Researcher: A phenylalanine in a glycine-rich loop marks this site on the target, a DUF779 domain-containing protein from Actinomycetes.

The target sequence is: MEPTVEGEDFSRVAFTRAALTQIQRLIDRNGPLMFHQSGGCCDGSSPMCFPAGDFLTGDADVRMGHVEVPLPDGSTSPLDFWMSREQFAYWRHTHLTIDLVDGRGGGFSLESPDGKRFLTRSRMLED

The starting minibinder, of 65 residues, is: QFEEKEFKLFVKLAKKNLKKGKISKRQYELAEEMLDFLIKEGDKATDEELSTFYGFLRHIAIEVQ

Backbone model:
Amino acid sequence: MEPTVEGEDFSRVAFTRAALTQIQRLIDRNGPLMFHQSGGCCDGSSPMCFPAGDFLTGDADVRMGHVEVPLPDGSTSPLDFWMSREQFAYWRHTHLTIDLVDGRGGGFSLESPDGKRFLTRSRMLED
Amino acid sequence: QFEEKEFKLFVKLAKKNLKKGKISKRQYELAEEMLDFLIKEGDKATDEELSTFYGFLRHIAIEVQ
């Protein structure tokens, strides 16, 4: 994803092909999407996926990245990945790769009814 | 196991933040749905799900103030 943190020129967030394919399906059903992560302490924690605008962001949030998601009709859909400021302080030295796995159901994220779950895979950023 | 009392407090605080325009109606609705799920079926949630719910509820209740 393109960097969106002020003063930074490096990527903090990426998606696997599996995650991107699910994102494209969810855009087809729901329109533009957003991600927000406000919890979790370890690899395998999950961001939540919402329709864009359903999660109101403000001073307590940091935009971690932006991408224009390519659609089958040749157009694009904007996608922002947000993190709470408290979580950003915890993760500030890490790169996040968002993957897709099978889920148990019962989640409140947009992918949950498909039996899927987004999750983070982290690595340390190197200078 | 998360305490039901703490989640109830987070939802109460989230309602105040909704009235102040700090969170959306959809965020508050999700908070209520999460609390209802935890009361009725909370023993079926994984530790990862509970951590996600806690982070979400705490953020909209406390951190956005």
């Amino acid at each position: 994803m393109e960097p969106t943190v002020e003063g930074e020129d490096f990527s903090r967030v990426a998606f696997t092909r599996a995650a991107l394919t699910q994102i494209q399906r969810l855009i087809d059903r729901n329109g533009p999407l957003m991600f927000h992560q406000s919890g979790g302490c370890c690899d395998g924690s999950s961001p939540m996926c919402f329709p864009a605008g359903d999660f109101l962001t403000g001073d307590a949030d940091v935009r971690m990245g932006h991408v224009e998601v390519p659609l089958p009709d040749g157009s694009t859909s904007p996608l922002d990945f947000w993190m709470s400021r408290e979580q950003f302080a915890y993760w500030r030295h890490t790169h996040l790769t968002i993957d897709l796995v099978d889920g148990r159901g019962g989640g409140f994220s947009l992918e949950s009814p498909d039996g899927k779950r987004f999750l983070t895979r982290s690595r340390m950023l190197e200078d | 196991q998360f305490e039901e009392k703490e989640f109830k407090l987070f939802v109460k605080l989230a309602k105040k933040n909704l009235k102040k325009g700090k969170i959306s109606k959809r965020q508050y609705e999700l908070a209520e749905e999460m609390l209802d799920f935890l009361i009725k079926e909370g023993d079926k949630a994984t530790d990862e799900e509970l951590s996600t719910f806690y982070g979400f509820l705490r953020h909209i209740a406390i951190e956005v103030q």

How do they meet?

Modeller: That phenylalanine is target F108, and the binder's second and third helices cover it and the nearby surface. Every structure and outcome here is a computational prediction, not a measurement.

Researcher: With the starting binder as the baseline, what does Q27V/H59S do?

Modeller: It ranks far lower. In the baseline, binder Q27 hydrogen-bonds to the backbone of target L56, while binder H59 nestles among target H36, S38, F55, A60 and S84 and bonds to D61. The smaller replacements probably cannot reproduce this, and the candidate has no reliable placement. Either could be responsible.

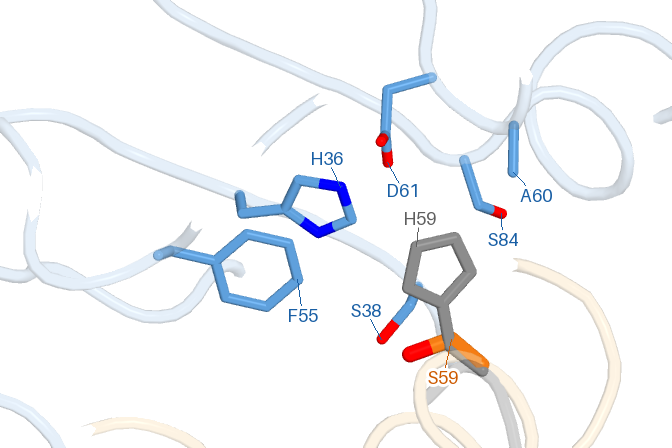
H59S overlaid on the earlier pose, with the old side chain gray, the new one orange, and target H36, S38, F55, A60, D61 and S84 blue. The close-ups each come from a single predicted structure, whose polar contacts are dashed; the text goes by what most predictions agree on, which may be fewer bonds.

Researcher: And I23L/E63Y?

Modeller: That scores below the baseline. Binder loop residue 23 grazes target L56 either way. Tyrosine still rests against target E86 and removes a like-charge pairing, while binder G55 loses its backbone hydrogen bond to target S38. These changes do not clearly explain the drop.

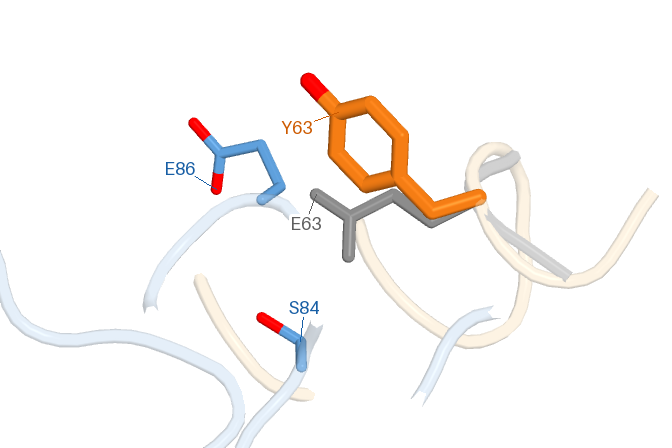
E63Y with target S84 and E86.

Researcher: What about I23D/R26K?

Modeller: The pair is predicted to be very harmful. Binder I23 skims target L56 and binder R26 lies against target D54, but the candidate cannot be placed with confidence. Aspartate may suit that leucine poorly, or lysine may not substitute for arginine's broad tip.

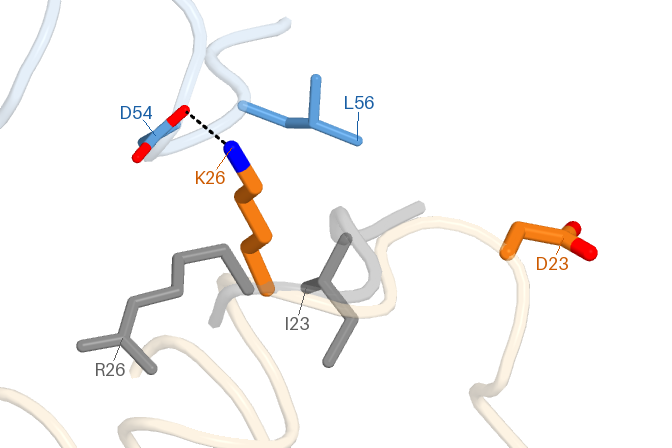
R26K and I23D with target D54 and L56.

Researcher: How does E63D fare?

Modeller: It ranks about level. The shorter acid in helix 3 no longer leans on target E86, but their negative charges stay close.

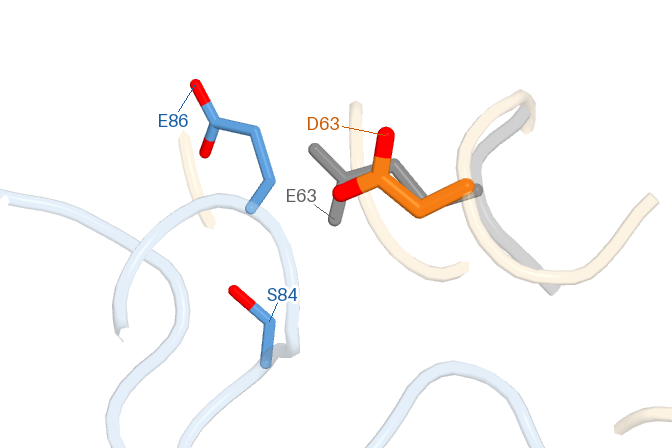
E63D with target S84 and E86.

Researcher: And S51K, earlier in that helix?

Modeller: It is predicted to be harmless, with no gain. Serine and lysine alike only brush target G39 and G40, which offer no charged partner.

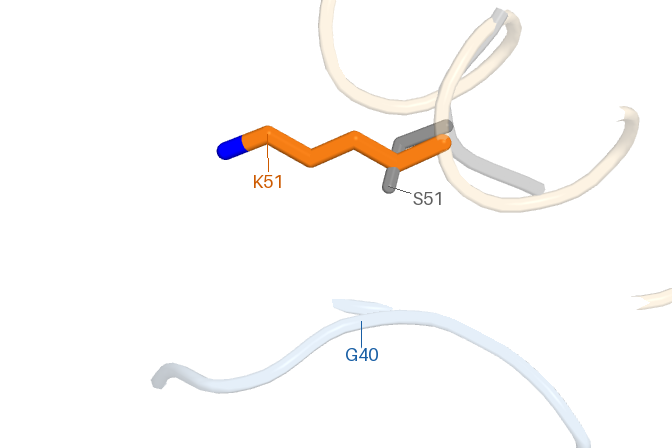
S51K with target G40.

Researcher: What about S51N?

Modeller: The ranking again hardly moves. Asparagine has the same marginal contact with those glycines, suggesting a tolerant position in this baseline.

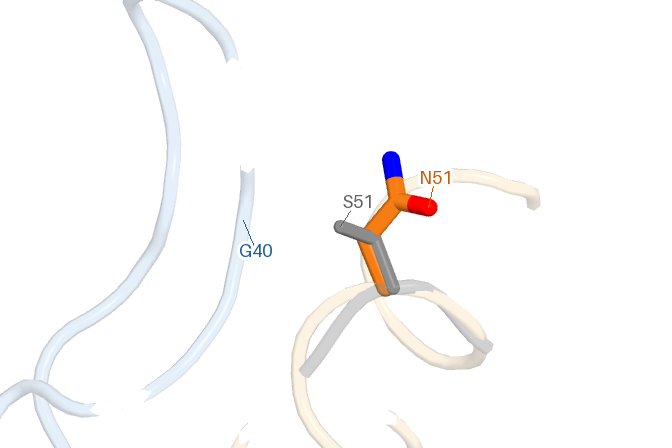
S51N with target G40.

Researcher: What comes of E41D/F53N/E63D?

Modeller: This candidate ranks higher and becomes the baseline. Binder residue 41 has no consistent target contact, N53 meets target F108 as the phenylalanine does, and D63 remains near target E86. Binder F37 gains contact with target G106, perhaps reflecting a closer fit to that loop, while binder G55 loses its bond to target S38. E63D alone is neutral, which points to the other replacements or the combination.

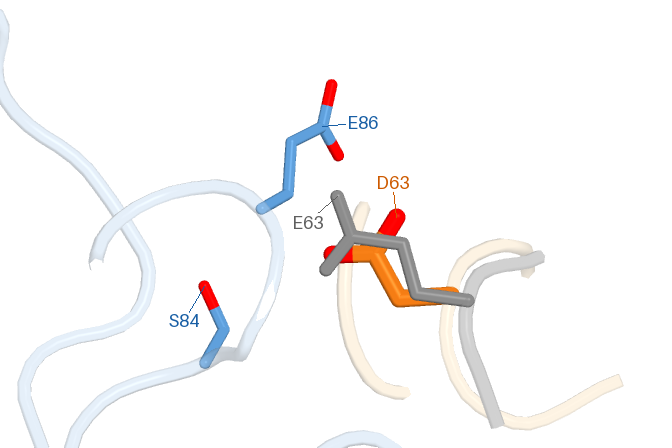
E63D with target S84 and E86.

Researcher: From there, what does F37Y/E48P/F56W do?

Modeller: It scores far below the baseline. Binder Y37 keeps target F108 but loses G106, and binder W56 keeps target M48 and F55 but loses F50. Binder residue 48 stays at the fringe of target G44 and R117. The bulkier aromatics may fit poorly, or proline may disturb helix 3.

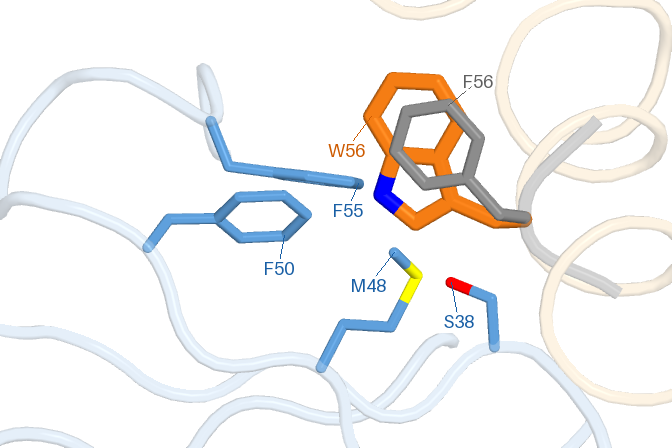
F56W with target S38, M48, F50 and F55.

Researcher: And V64L, near the binder's end?

Modeller: It ranks much lower. Both side chains just reach target A60. Binder F37 loses target G106, while binder E48 gains a salt bridge to target R117. The contacts leave so large a fall unexplained.

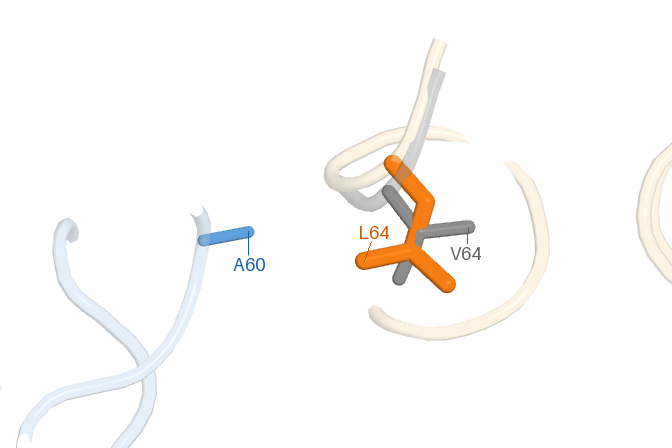
V64L with target A60.

Researcher: How about S24E/L30I/R58G?

Modeller: Together they are predicted to be strongly harmful. Binder residue 24 keeps target L56 but loses its hydrogen bond to the D54 backbone. Binder I30 retains target F50 and F108. Glycine removes binder R58's salt bridge to target E86 and may loosen the helix, and binder F37 loses target G106. The lost polar links are plausible causes, though neither is isolated.

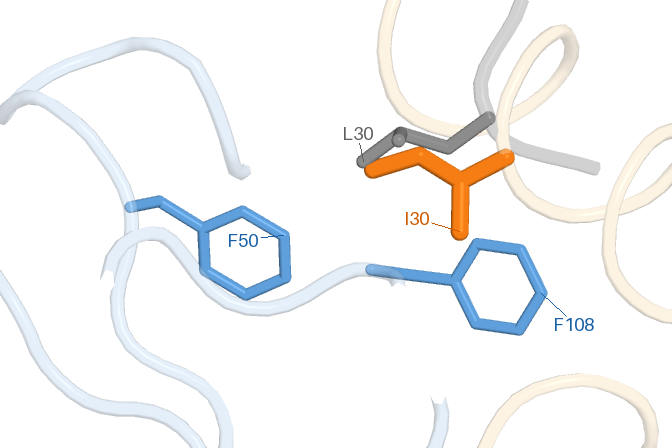
L30I with target F50 and F108.

Researcher: What does K22V do?

Modeller: It scores above the baseline and is carried forward. This loop position only grazes target L56 before and after. Elsewhere, binder E48 gains a hydrogen bond to target S46, so the benefit may be indirect.

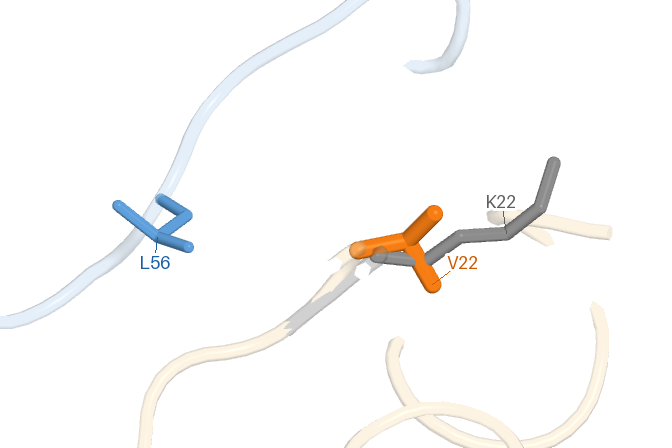
K22V with target L56.

Researcher: And H59N?

Modeller: That ranks far lower. No dependable pose emerges without the histidine. Asparagine can form hydrogen bonds, but the ring probably matters for filling the pocket around target H36 and F55 while reaching D61. That also fits the earlier candidate containing H59S.

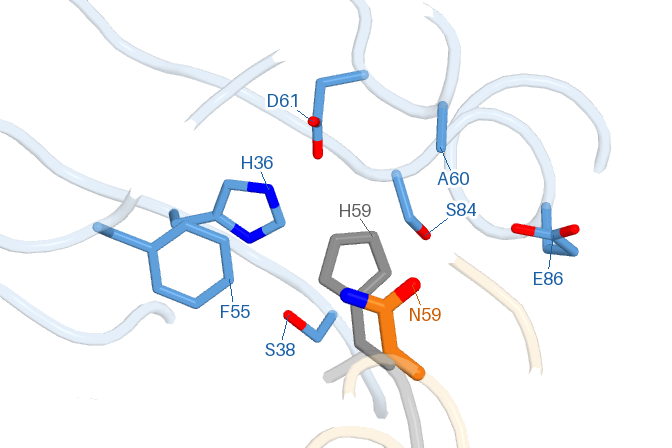
H59N with target H36, S38, F55, A60, D61, S84 and E86.

Researcher: What about L30I/L50Y/S51K?

Modeller: The candidate ranks lower. Binder I30 still meets target F50 and F108, and binder residue 50 has no lasting contact in either form. Binder K51 keeps the backbone hydrogen bond that serine now makes to target S45 and adds contact with G44. Nothing there explains the decline.

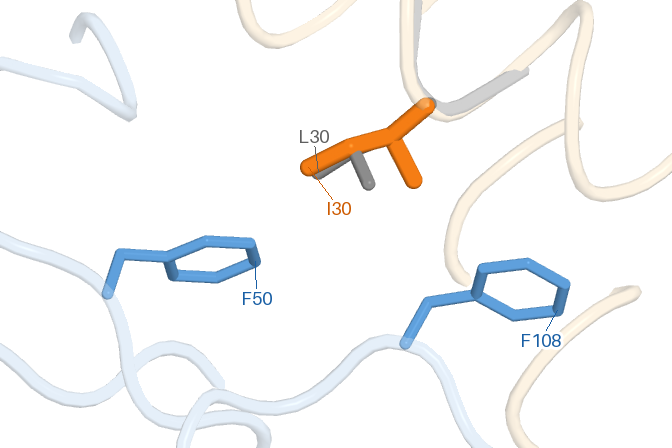
L30I with target F50 and F108.

Researcher: How does Q1G/V22K fare?

Modeller: It is predicted to be helpful and becomes the baseline. Binder residue 1 has no steady partner either way, and the restored lysine skims target L56 as valine does. Only Q1G separates this candidate from the baseline before K22V, which suggests glycine helps, although the contacts do not show how.

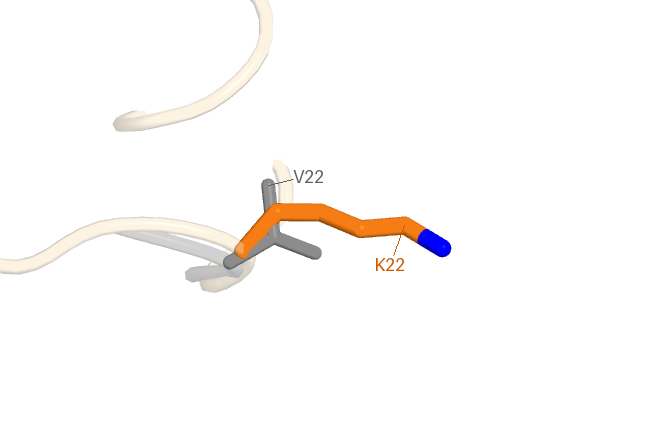
V22K, with no target residue close enough to be drawn.

Researcher: And F7W/D43E/S51K?

Modeller: It scores far below the baseline. Binder positions 7 and 43 have no regular target contact before or after. Binder S51 now hydrogen-bonds to the backbone of target D43 and sits against S45. Lysine trades these for contact with target G44, keeping the backbone bond to S45, and binder E48 settles against target S46. Serine may matter more here than in the starting design, or the other replacements may disturb the fold.

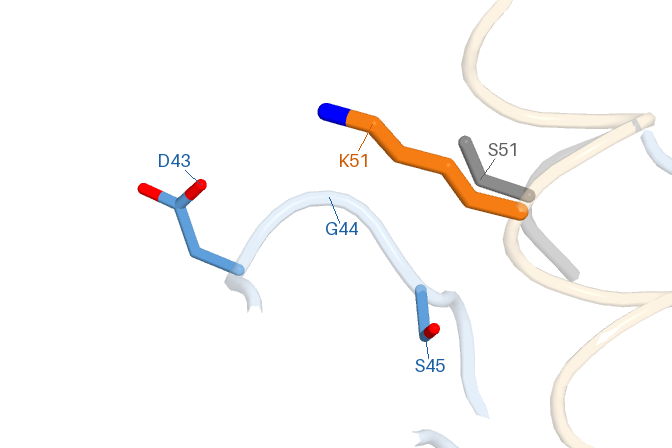
S51K with target D43, G44 and S45.

Researcher: What does L30I do alone?

Modeller: It ranks about the same, so leucine stays. Isoleucine keeps target F50 but loses F108, and binder S51 no longer rests against target S45. This suggests the earlier drops involving L30I owe more to the accompanying replacements.

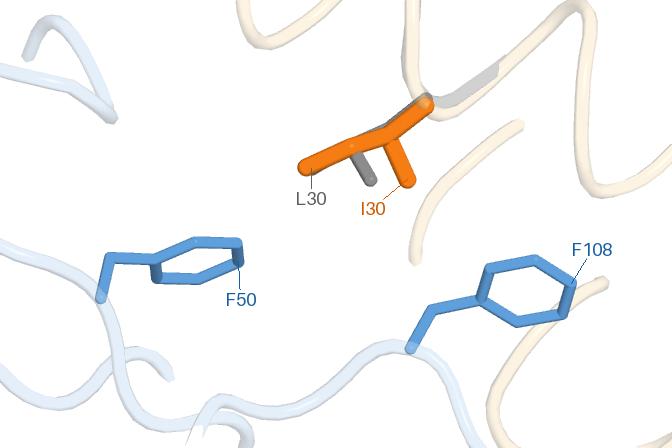
L30I with target F50 and F108.

Researcher: Which design is best overall?

Modeller: The one carrying Q1G/E41D/F53N/E63D, which ranks far higher than the start and has a confidently predicted interface.

Its sequence is: GFEEKEFKLFVKLAKKNLKKGKISKRQYELAEEMLDFLIKDGDKATDEELSTNYGFLRHIAIDVQ

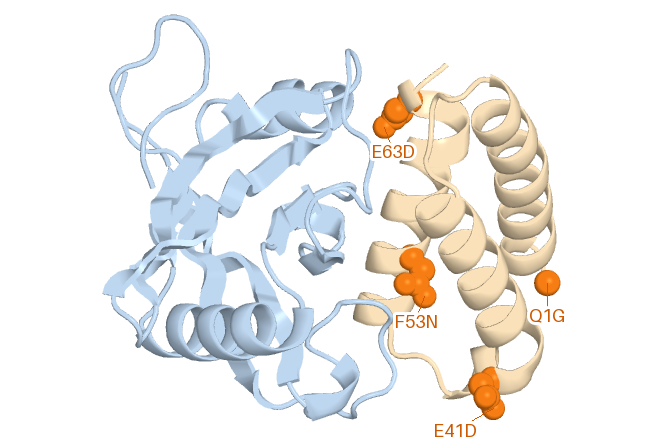
The final complex, with the target pale blue, the binder pale orange, and side chains that differ from the start as orange spheres.

Researcher: What does this target want from a binder?

Modeller: The predictions favor hydrophobic side chains over target M48, F50, F55 and F108, supplied by binder L30, M34, F37 and F56. Position 30 tolerates isoleucine, and 53 need not be aromatic. Histidine at binder 59, reaching target D61, is the clearest preference.

Polar links surround that patch. Binder S24, Q27, S51 and T52 hydrogen-bond to the target backbone at D54, L56, D43 and S46, respectively, while the binder acids E48 and E49 pair with target R117 and R104.

The predictions argue against H59N and V64L individually. Larger aromatics at binder 37 and 56, proline at 48, glycine at 58, and the replacements at 23, 24, 26 and 27 also deserve caution, although that evidence comes only from combinations.